Design review of a nanobody against a Nisaea TfoX/Sxy family protein

The target is a TfoX/Sxy family protein from Nisaea. The site takes in several strands, their neighboring loops and part of a helix near the C-terminus.

Target sequence: MATSSELADYITEMLEPLGDIRAHRMFGGYGIKYGEVNFALLLDDLPYFRVDESSRPGYESRGSEPFRYQRKGKTATLVNYWEVPAEILDDPEIFRDWARTAIDAAFKAHKPKRKKAPAS

Starting nanobody (VHH): EVQLVESGGGLVQPGGSLTLSCAASGSTFIPIATAWYRQAPGKKRELVAGILGGGRTNYMDSVKGRFTISRDNAKNSVYLQMNSLRAEDTAVYYCAALAEDSSGNPEEYWGQGTLVTVSS

This is the structural model for those sequences.
């Protein structure tokens, strides 16, 4: 497996045609953004994409799993970020399709950092 | 809203020790990852040490064996024990965390920094 910096470079290069793709170093790994919205994480040297209800089955059918971490002796799951299967990562056309789906899912979940809407 | 507050910085002689603390104020949150970064004058900010929610740690090469990152989830705090300090460790040290916001999106939270000066 490539190092996190090599993986971040690869992902950024492969996804450049999608537009404003930026990697930024965070916490021993990388976050990958489209514009202001993070849609991918590189954690433990593995890439994770944002999923939603519609995209999750494609990850599950390929044996992918969400990122898990330990919290107070219990396993916690980042339920909306799933490991990108290697066969997808290695196919640029399919990889871009999966990335676009992840970007869409992240934008649908993204809430602007603004005050609550006025009461009706 | 979560705020990260660093403390424990100061002036110390070469070979000395300091413990940096990072506490989350305002609310309880469960970080996916927490890290210490540092930035010396005129240099890029660099990752010093990180700790994932599962407890896995990582360190930059120049601090291995001298610095130890640890977490106390009961106190919602992260620590950096710095031993055998050298002049090149002089920098502003920043605490940073990756955590889910109220919408389940991973977001970065940064402290304002604490100055460590190692001088004869």
């Amino acid at each position: 497996m490539a190092t996190s910096s090599e993986l971040a470079d690869y992902i950024t290069e492969m996804l450049e045609p999608l537009g404003d793709i930026r990697a930024h170093r965070m916490f021993g790994g990388y976050g990958i953004k489209y514009g202001e919205v993070n849609f991918a994480l590189l954690l433990d040297d593995l890439p994770y994409f944002r999923v939603d209800e519609s995209s999750r089955p494609g990850y599950e059918s390929r044996g992918s799993e969400p990122f898990r971490y330990q919290r107070k002796g219990k396993t916690a799951t980042l339920v909306n970020y799933w490991e990108v299967p290697a066969e997808i990562l290695d196919d640029p056309e399919i990889f871009r399709d999966w990335a676009r789906t992840a970007i869409d899912a992240a934008f649908k979940a993204h809430k602007p950092k603004r005050k609550k809407a006025p009461a009706s | 809203e979560v705020q990260l507050v660093e403390s424990g910085g100061g002036l110390v002689q070469p070979g000395g020790s300091l413990t940096l603390s990072c506490a989350a104020s305002g609310s309880t949150f469960i970080p996916i990852a927490t890290a210490w970064y540092r930035q010396a004058p005129g240099k890029k900010r660099e990752l010093v040490a990180g700790i994932l929610g599962g407890g896995r740690t990582n360190y930059m090469d120049s601090v291995k064996g001298r610095f130890t990152i640890s977490r106390d989830n009961a106190k919602n705090s992260v620590y950096l024990q710095m031993n055998s300090l050298r002049a090149e460790d002089t920098a502003v040290y920043y605490c940073a965390a990756l955590a889910e916001d109220s919408s389940g999106n991973p977001e970065e939270y940064w402290g304002q920094g604490t100055l460590v000066t190692v001088s004869s």

All structures and binding effects here are computed, and would need to be confirmed by experiment. Numbering runs sequentially along each chain and follows no antibody scheme. Mutations are always in the binder, and each variant is built on and compared with the baseline, the best design so far.

1. Glu100Ile + Asn105Phe makes two polar CDR3 positions hydrophobic. The starting design has no reliable placement on the target, so the old residues have no assignable contacts. Predicted engagement improves, and this variant becomes the baseline. Ile100 rests on target Leu78, and Phe105 lies against target Val37, Arg50, Ala106, Ala109 and His110. Covering these largely nonpolar surfaces probably helps, though the two mutations' contributions cannot be separated.

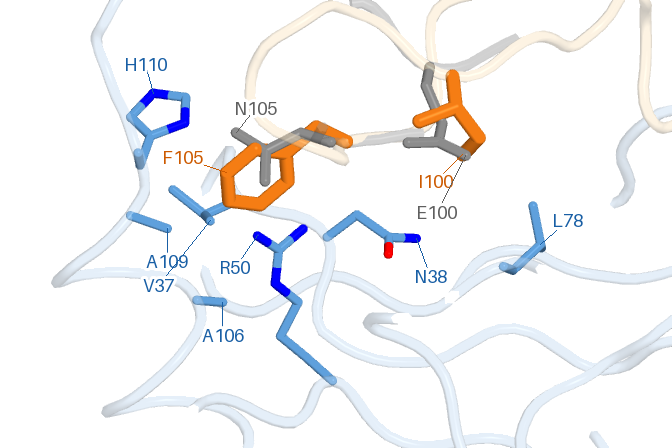
Glu100Ile + Asn105Phe near target Val37, Leu78, Ala106 and His110, with old side chains gray, new ones orange and target residues blue. In every panel, a dashed line is a polar contact in that particular model; the text counts only contacts that most of the models share.

2. Ser103Tyr enlarges a CDR3 residue whose backbone hydrogen-bonds to target Arg50. Computed binding is essentially unaltered, and the baseline stays. Tyr103 keeps the bond and adds contact with target Lys111. The useful interaction here appears to come from the main chain, which either residue supplies.

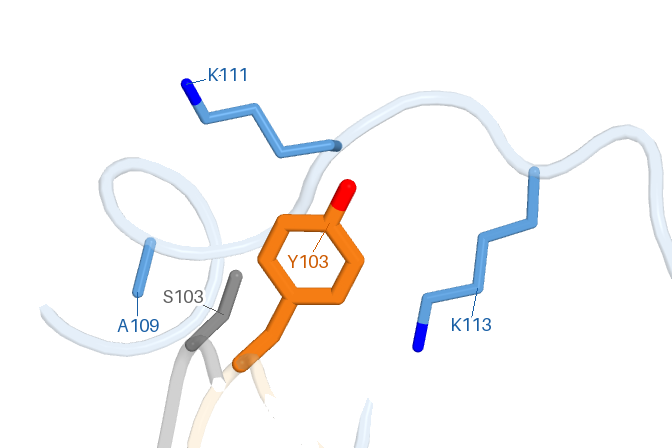
Ser103Tyr with target Ala109, Lys111 and Lys113.

3. Arg56Ser + Ile100Glu + Gly104Pro + Phe105His alters CDR2 and CDR3. Arg56 forms a salt bridge with target Asp45, the Gly104 backbone bonds to target Arg50, and Ile100 and Phe105 cover target Leu78 and the Val37 patch. The prediction is a large loss in complex formation, and the variant is dropped. No dependable pose remains. Lost hydrophobic contact and a loop constrained by proline are both plausible causes.

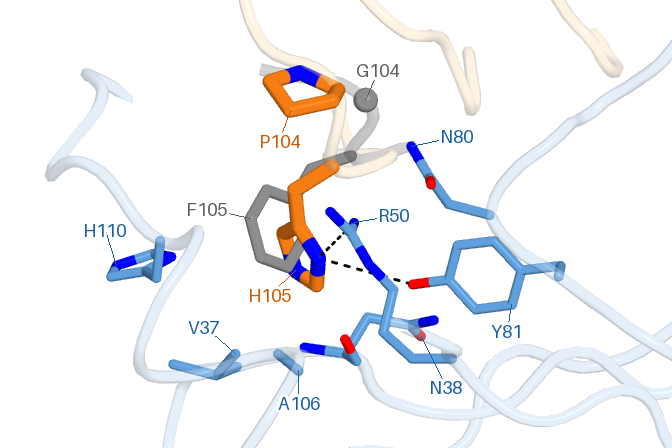
Gly104Pro + Phe105His with target Val37, Arg50, Tyr81 and His110.

4. Ile30Val + Ala33Asn + Leu52Val + Arg56Ser changes CDR1 and CDR2. Ile30 touches target Tyr69 and Arg71, Ala33 target Phe27, and Leu52 target Asp44, while Arg56 pairs with target Asp45. Neither design is predicted to bind clearly better, so the baseline stands. Val30 keeps its partners and adds a backbone hydrogen bond to target Tyr69, Asn33 bonds to the target Phe27 backbone, and binder Asn73 reaches target Arg71. Val52 makes only glancing contact and the salt bridge disappears, so gains and losses may cancel.

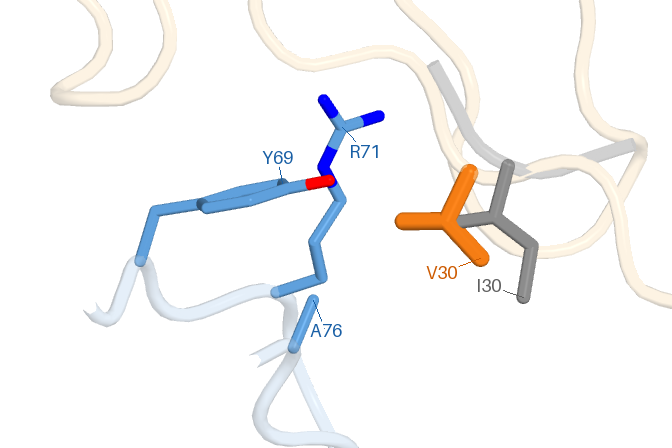
Ile30Val with target Tyr69, Arg71 and Ala76.

5. Ile32Asp + Ala33Leu + Ile100Ala + Phe105Trp replaces four nonpolar residues. Ile32 lies on target Tyr69 and Leu78, Ala33 on target Phe27, Ile100 on target Leu78, and Phe105 between target Val37 and the helix. The baseline is by far the better predicted binder and is kept. The variant cannot be placed reliably. Charge on a hydrophobic surface, crowding by larger side chains or a gap at position 100 could each contribute.

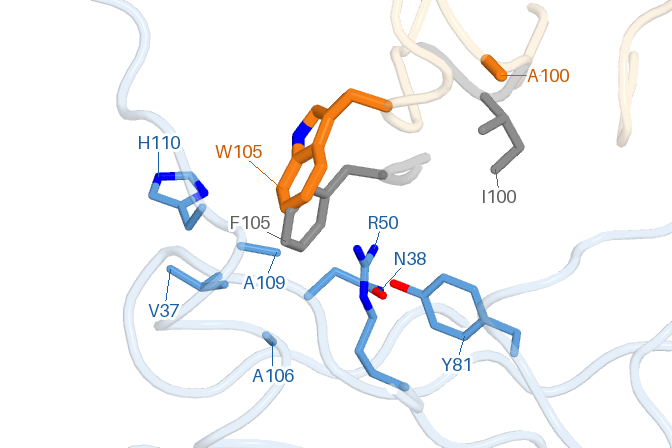
Ile100Ala + Phe105Trp laid onto the baseline pose, with target Val37, Arg50, Ala106 and His110.

6. Ile30Glu + Ala35Ser + Phe105Tyr adds polarity at residues touching, respectively, target Tyr69 and Arg71, target Phe27, and the target's Val37 patch. The change hurts predicted binding and is not kept. The pose becomes uncertain, so contacts offer no explanation. One possibility is that the new hydroxyls and carboxylate would have to shed water without finding good partners.

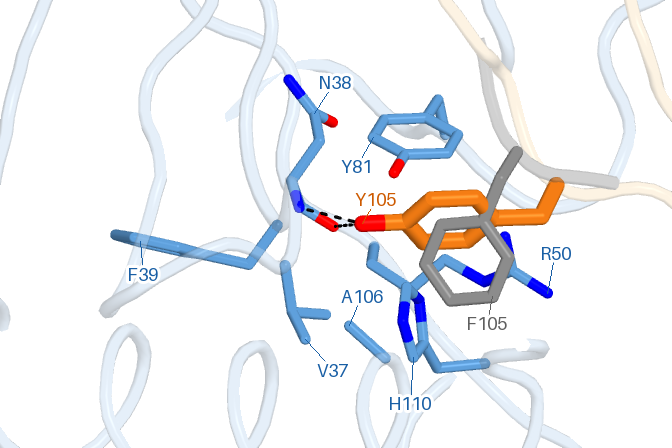
Phe105Tyr with target Val37, Asn38, Phe39 and His110.

7. Ile30Gln + Ala97Val changes the CDR1 residue against target Tyr69 and Arg71, and a CDR3 residue that grazes target Phe27. The modeled complex suggests little change in binding, and the baseline stays. Gln30 retains only target Arg71, Val97 remains marginal, and binder Tyr37 gains a hydrogen bond to the target Phe27 backbone. Position 30 seems to tolerate a neutral polar residue in this pairing.

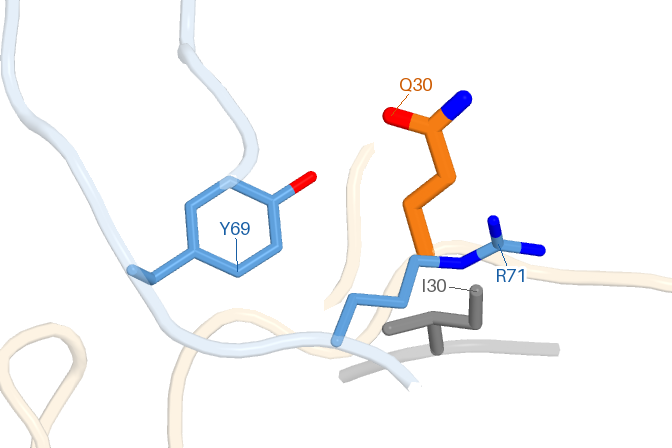
Ile30Gln with target Tyr69 and Arg71.

8. Pro31Ile replaces a CDR1 proline that only brushes target Tyr69. Predicted engagement improves, and the mutation is carried forward. Ile31 is just as peripheral, so its own contacts do not explain the result. Elsewhere, the binder's Gly104 backbone bonds to target Tyr81 and its Pro106 reaches target Met26, while binder Ile30, Ile32 and Phe105 lose target Arg71, Leu78 and Arg50, respectively. Removing proline's backbone constraint may let the nanobody settle differently.

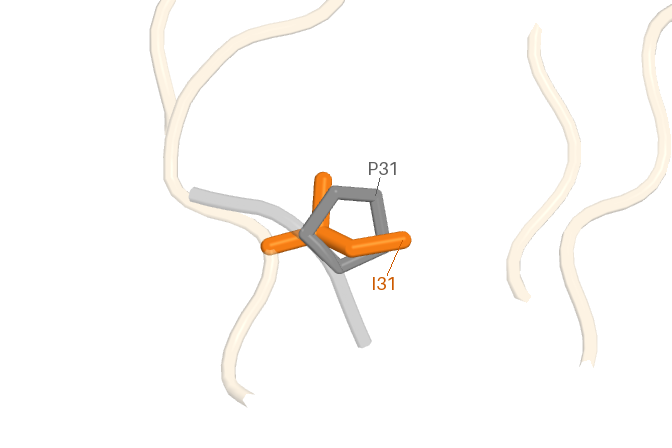
Pro31Ile, with no target residue near enough to draw.

9. Gly104Asp adds an acidic side chain where the binder backbone bonds to target Arg50 and Tyr81. Computed binding is weaker, so glycine stays. Asp104 makes a salt bridge with target Arg50 and a hydrogen bond to target Asn80, but the backbone bonds from positions 103 and 104 vanish. Binder Ile32 and Leu52 also lose packing, although Ile30 regains target Arg71. The loop shape that glycine permits is probably worth more than the charge pair.

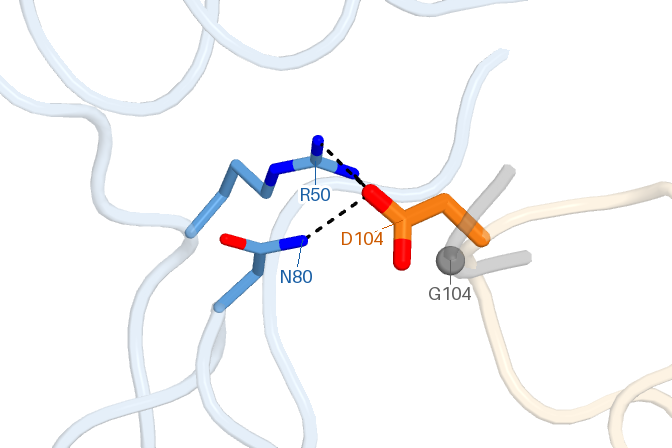
Gly104Asp with target Arg50 and Asn80.

10. Leu52Ser + Gly54Lys + Pro106Met spans CDR2 and CDR3. Leu52 contacts target Asp44, Gly54 skims target Arg68, and Pro106 sits against target Met26, Asn38 and Leu41. A large loss in complex formation is predicted, and the baseline holds. With no trustworthy pose the cause is unclear, though losing the proline ring could disturb both packing and CDR3 shape.

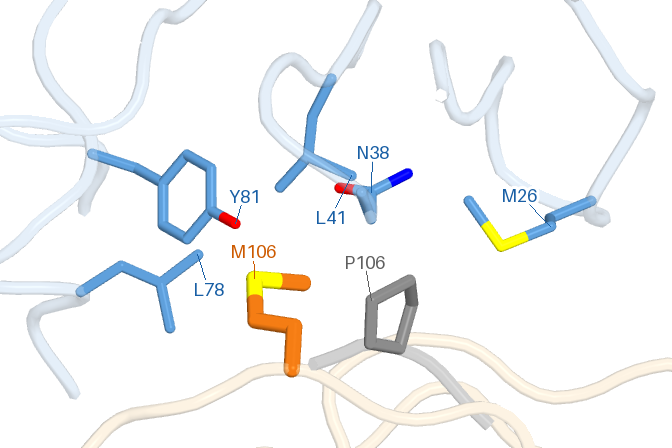
Pro106Met with target Met26, Asn38, Leu41 and Tyr81.

11. Leu52Lys + Gly104Glu + Phe105Asn + Pro106Glu changes the residue on target Asp44 and the CDR3 stretch that bonds to target Arg50 and Tyr81 and covers target Val37, Met26 and Leu41. The baseline is much the better predicted binder and remains. The variant finds no convincing position. Charged and polar groups probably suit these nonpolar patches poorly, and glycine is lost as well.

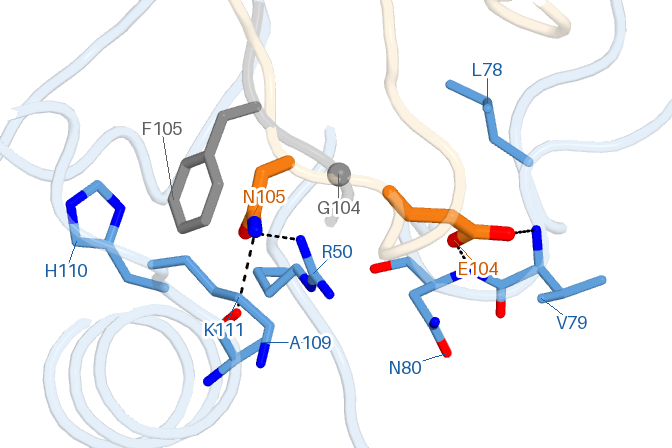
Gly104Glu + Phe105Asn with target Arg50, Asn80, Ala109 and His110.

12. Ala96Met + Pro106Gln lengthens two CDR3 side chains, the first touching target Phe27 and the second target Met26, Asn38 and Leu41. The change badly hurts predicted binding and is discarded. No reliable complex emerges. Methionine may crowd target Phe27, or glutamine may fail to hold the loop as proline does.

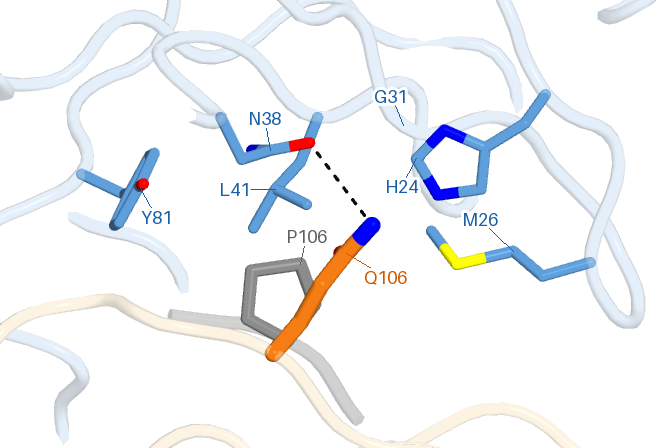
Pro106Gln with target Met26, Asn38, Leu41 and Tyr81.

13. Phe105Gln + Pro106Leu replaces the ring on target Val37, Ala106, Ala109 and His110, and the proline on target Met26, Asn38 and Leu41. The modeled complex suggests looser binding, so the baseline stays. Leu106 keeps proline's partners. Gln105 touches target Val37 and bonds to the target Asn38 backbone but leaves the helix, and binder Glu107 gains a salt bridge to target Lys113. These polar additions apparently cannot make up for the two rings.

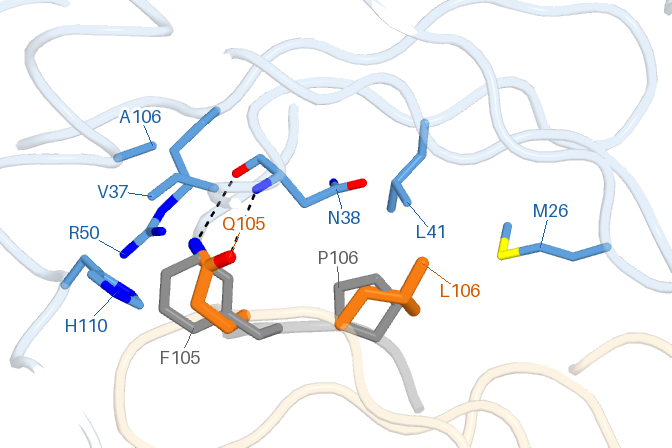
Phe105Gln + Pro106Leu with target Met26, Val37, Asn38, Leu41 and His110.

14. Leu52Ile + Ser103Tyr + Glu107His changes the residue on target Asp44, one whose backbone bonds to target Arg50, and one without a consistent partner. Predicted engagement improves, and all three mutations enter the baseline. Ile52 contacts target Leu43 and Phe67 as well as Asp44, Tyr103 keeps the backbone bond, and His107 lightly touches target Met26. Ser103Tyr alone made little difference earlier, which points toward the other two without separating them.

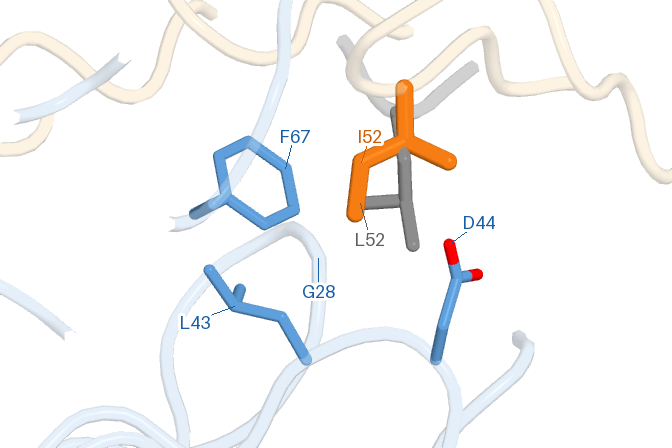
Leu52Ile with target Gly28, Leu43, Asp44 and Phe67.

15. Phe105Leu puts a smaller aliphatic group in place of the ring on target Val37, Ala106, Ala109 and His110. Computed binding weakens, and phenylalanine is retained. Leu105 only grazes target Val37, Asn38 and His110. This single mutation suggests that hydrophobicity is not enough, and that the ring's reach and flat face are needed to span strand and helix.

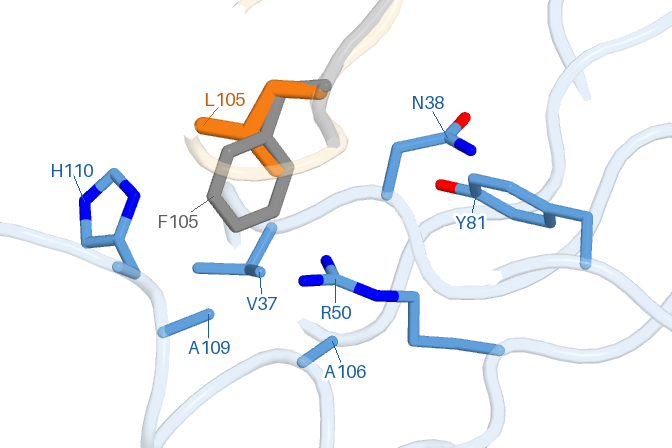
Phe105Leu with target Val37, Ala106, Ala109 and His110.

16. Ile30Asp + Tyr103Ala + Glu108Met alters CDR1 and CDR3. Ile30 lies on target Tyr69, the Tyr103 backbone bonds to target Arg50, and Glu108 rests on target Met26 and Phe27 while bonding to the latter's backbone. A loss in complex formation is predicted, and the baseline stands. Asp30 gains a hydrogen bond to target Tyr69 and a salt bridge to target Arg71, and Ala103 keeps its bond. Met108 keeps the packing without the hydrogen bond, although binder Tyr37 now bonds to that backbone. Binder Gly104 loses target Tyr81. The lost CDR3 bonds, or the cost of desolvating aspartate, may outweigh the gains.

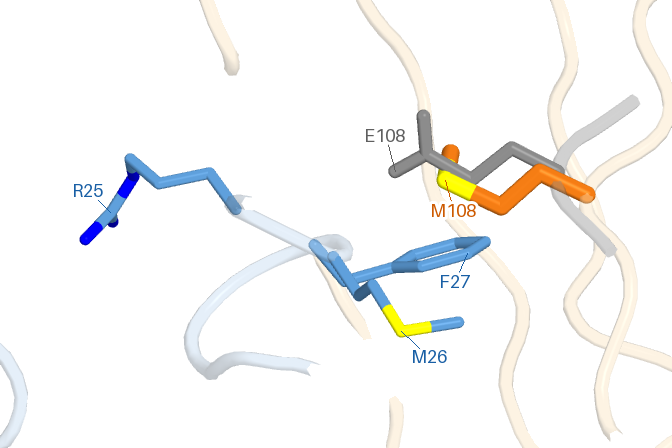
Glu108Met with target Arg25, Met26 and Phe27.

17. Ile30Val + Ile52Val + Gly54Leu + Arg56Ser shortens three side chains and adds one. Ile30 touches target Tyr69, Ile52 target Leu43, Asp44 and Phe67, Gly54 skims target Arg68 to Gln70, and Arg56 forms a salt bridge with target Asp44. The modeled complex suggests tighter binding, and the variant becomes the baseline. Leu54 lies across target Arg68, Tyr69, Gln70 and Thr75. Val30 keeps its partner, Val52 retains only target Asp44, and Ser56 hydrogen-bonds to that aspartate. Target Phe27 gains binder Trp110 and loses binder Ala33 and Ala35. The added leucine surface is a plausible contributor, but no variant isolates it.

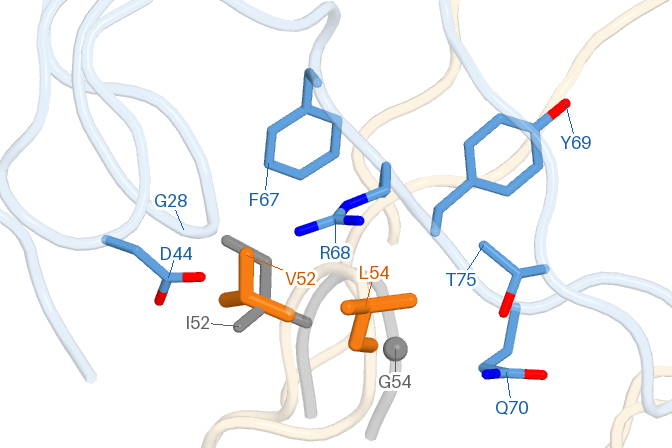
Ile52Val + Gly54Leu with target Asp44, Arg68, Tyr69, Gln70 and Thr75.

Variant 17 is the best design overall, with a confidently modeled interface and far better predicted binding than the start. It carries Ile30Val + Pro31Ile + Leu52Val + Gly54Leu + Arg56Ser + Glu100Ile + Ser103Tyr + Asn105Phe + Glu107His.

Final sequence: EVQLVESGGGLVQPGGSLTLSCAASGSTFVIIATAWYRQAPGKKRELVAGIVGLGSTNYMDSVKGRFTISRDNAKNSVYLQMNSLRAEDTAVYYCAALAIDSYGFPHEYWGQGTLVTVSS

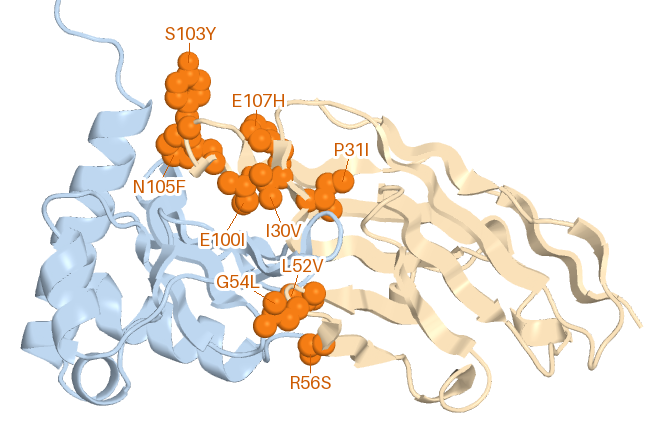
The final complex, with the target pale blue, the binder pale orange and side chains that differ from the start as orange spheres.

The predictions favor a binder that combines fitted hydrophobic contacts with backbone hydrogen bonds. In CDR3 this means phenylalanine at 105 between target Val37 and the helix, and glycine at 104, in a stretch whose backbone bonds to target Arg50 and Tyr81. Single mutations support both choices, as they do isoleucine over proline at 31. Combined mutations give less direct support to Ile100 on target Leu78, Pro106 on target Met26, Asn38 and Leu41, and Glu108 at the target Phe27 backbone.

Binder Tyr37, Ala96, Leu98 and Trp110 surround target Phe27, while aliphatic residues at binder positions 30, 32 and 54 cover the region around target Tyr69. The favored designs keep a branched aliphatic residue at 52, and positions 56 and 103 allow some variation. The predictions argue against shrinking Phe105 or trading the backbone bonds around Gly104 for a salt bridge. More tentatively, they disfavor polar replacements at 105, any replacement of Pro106, and acidic residues at 30, 32 or 100.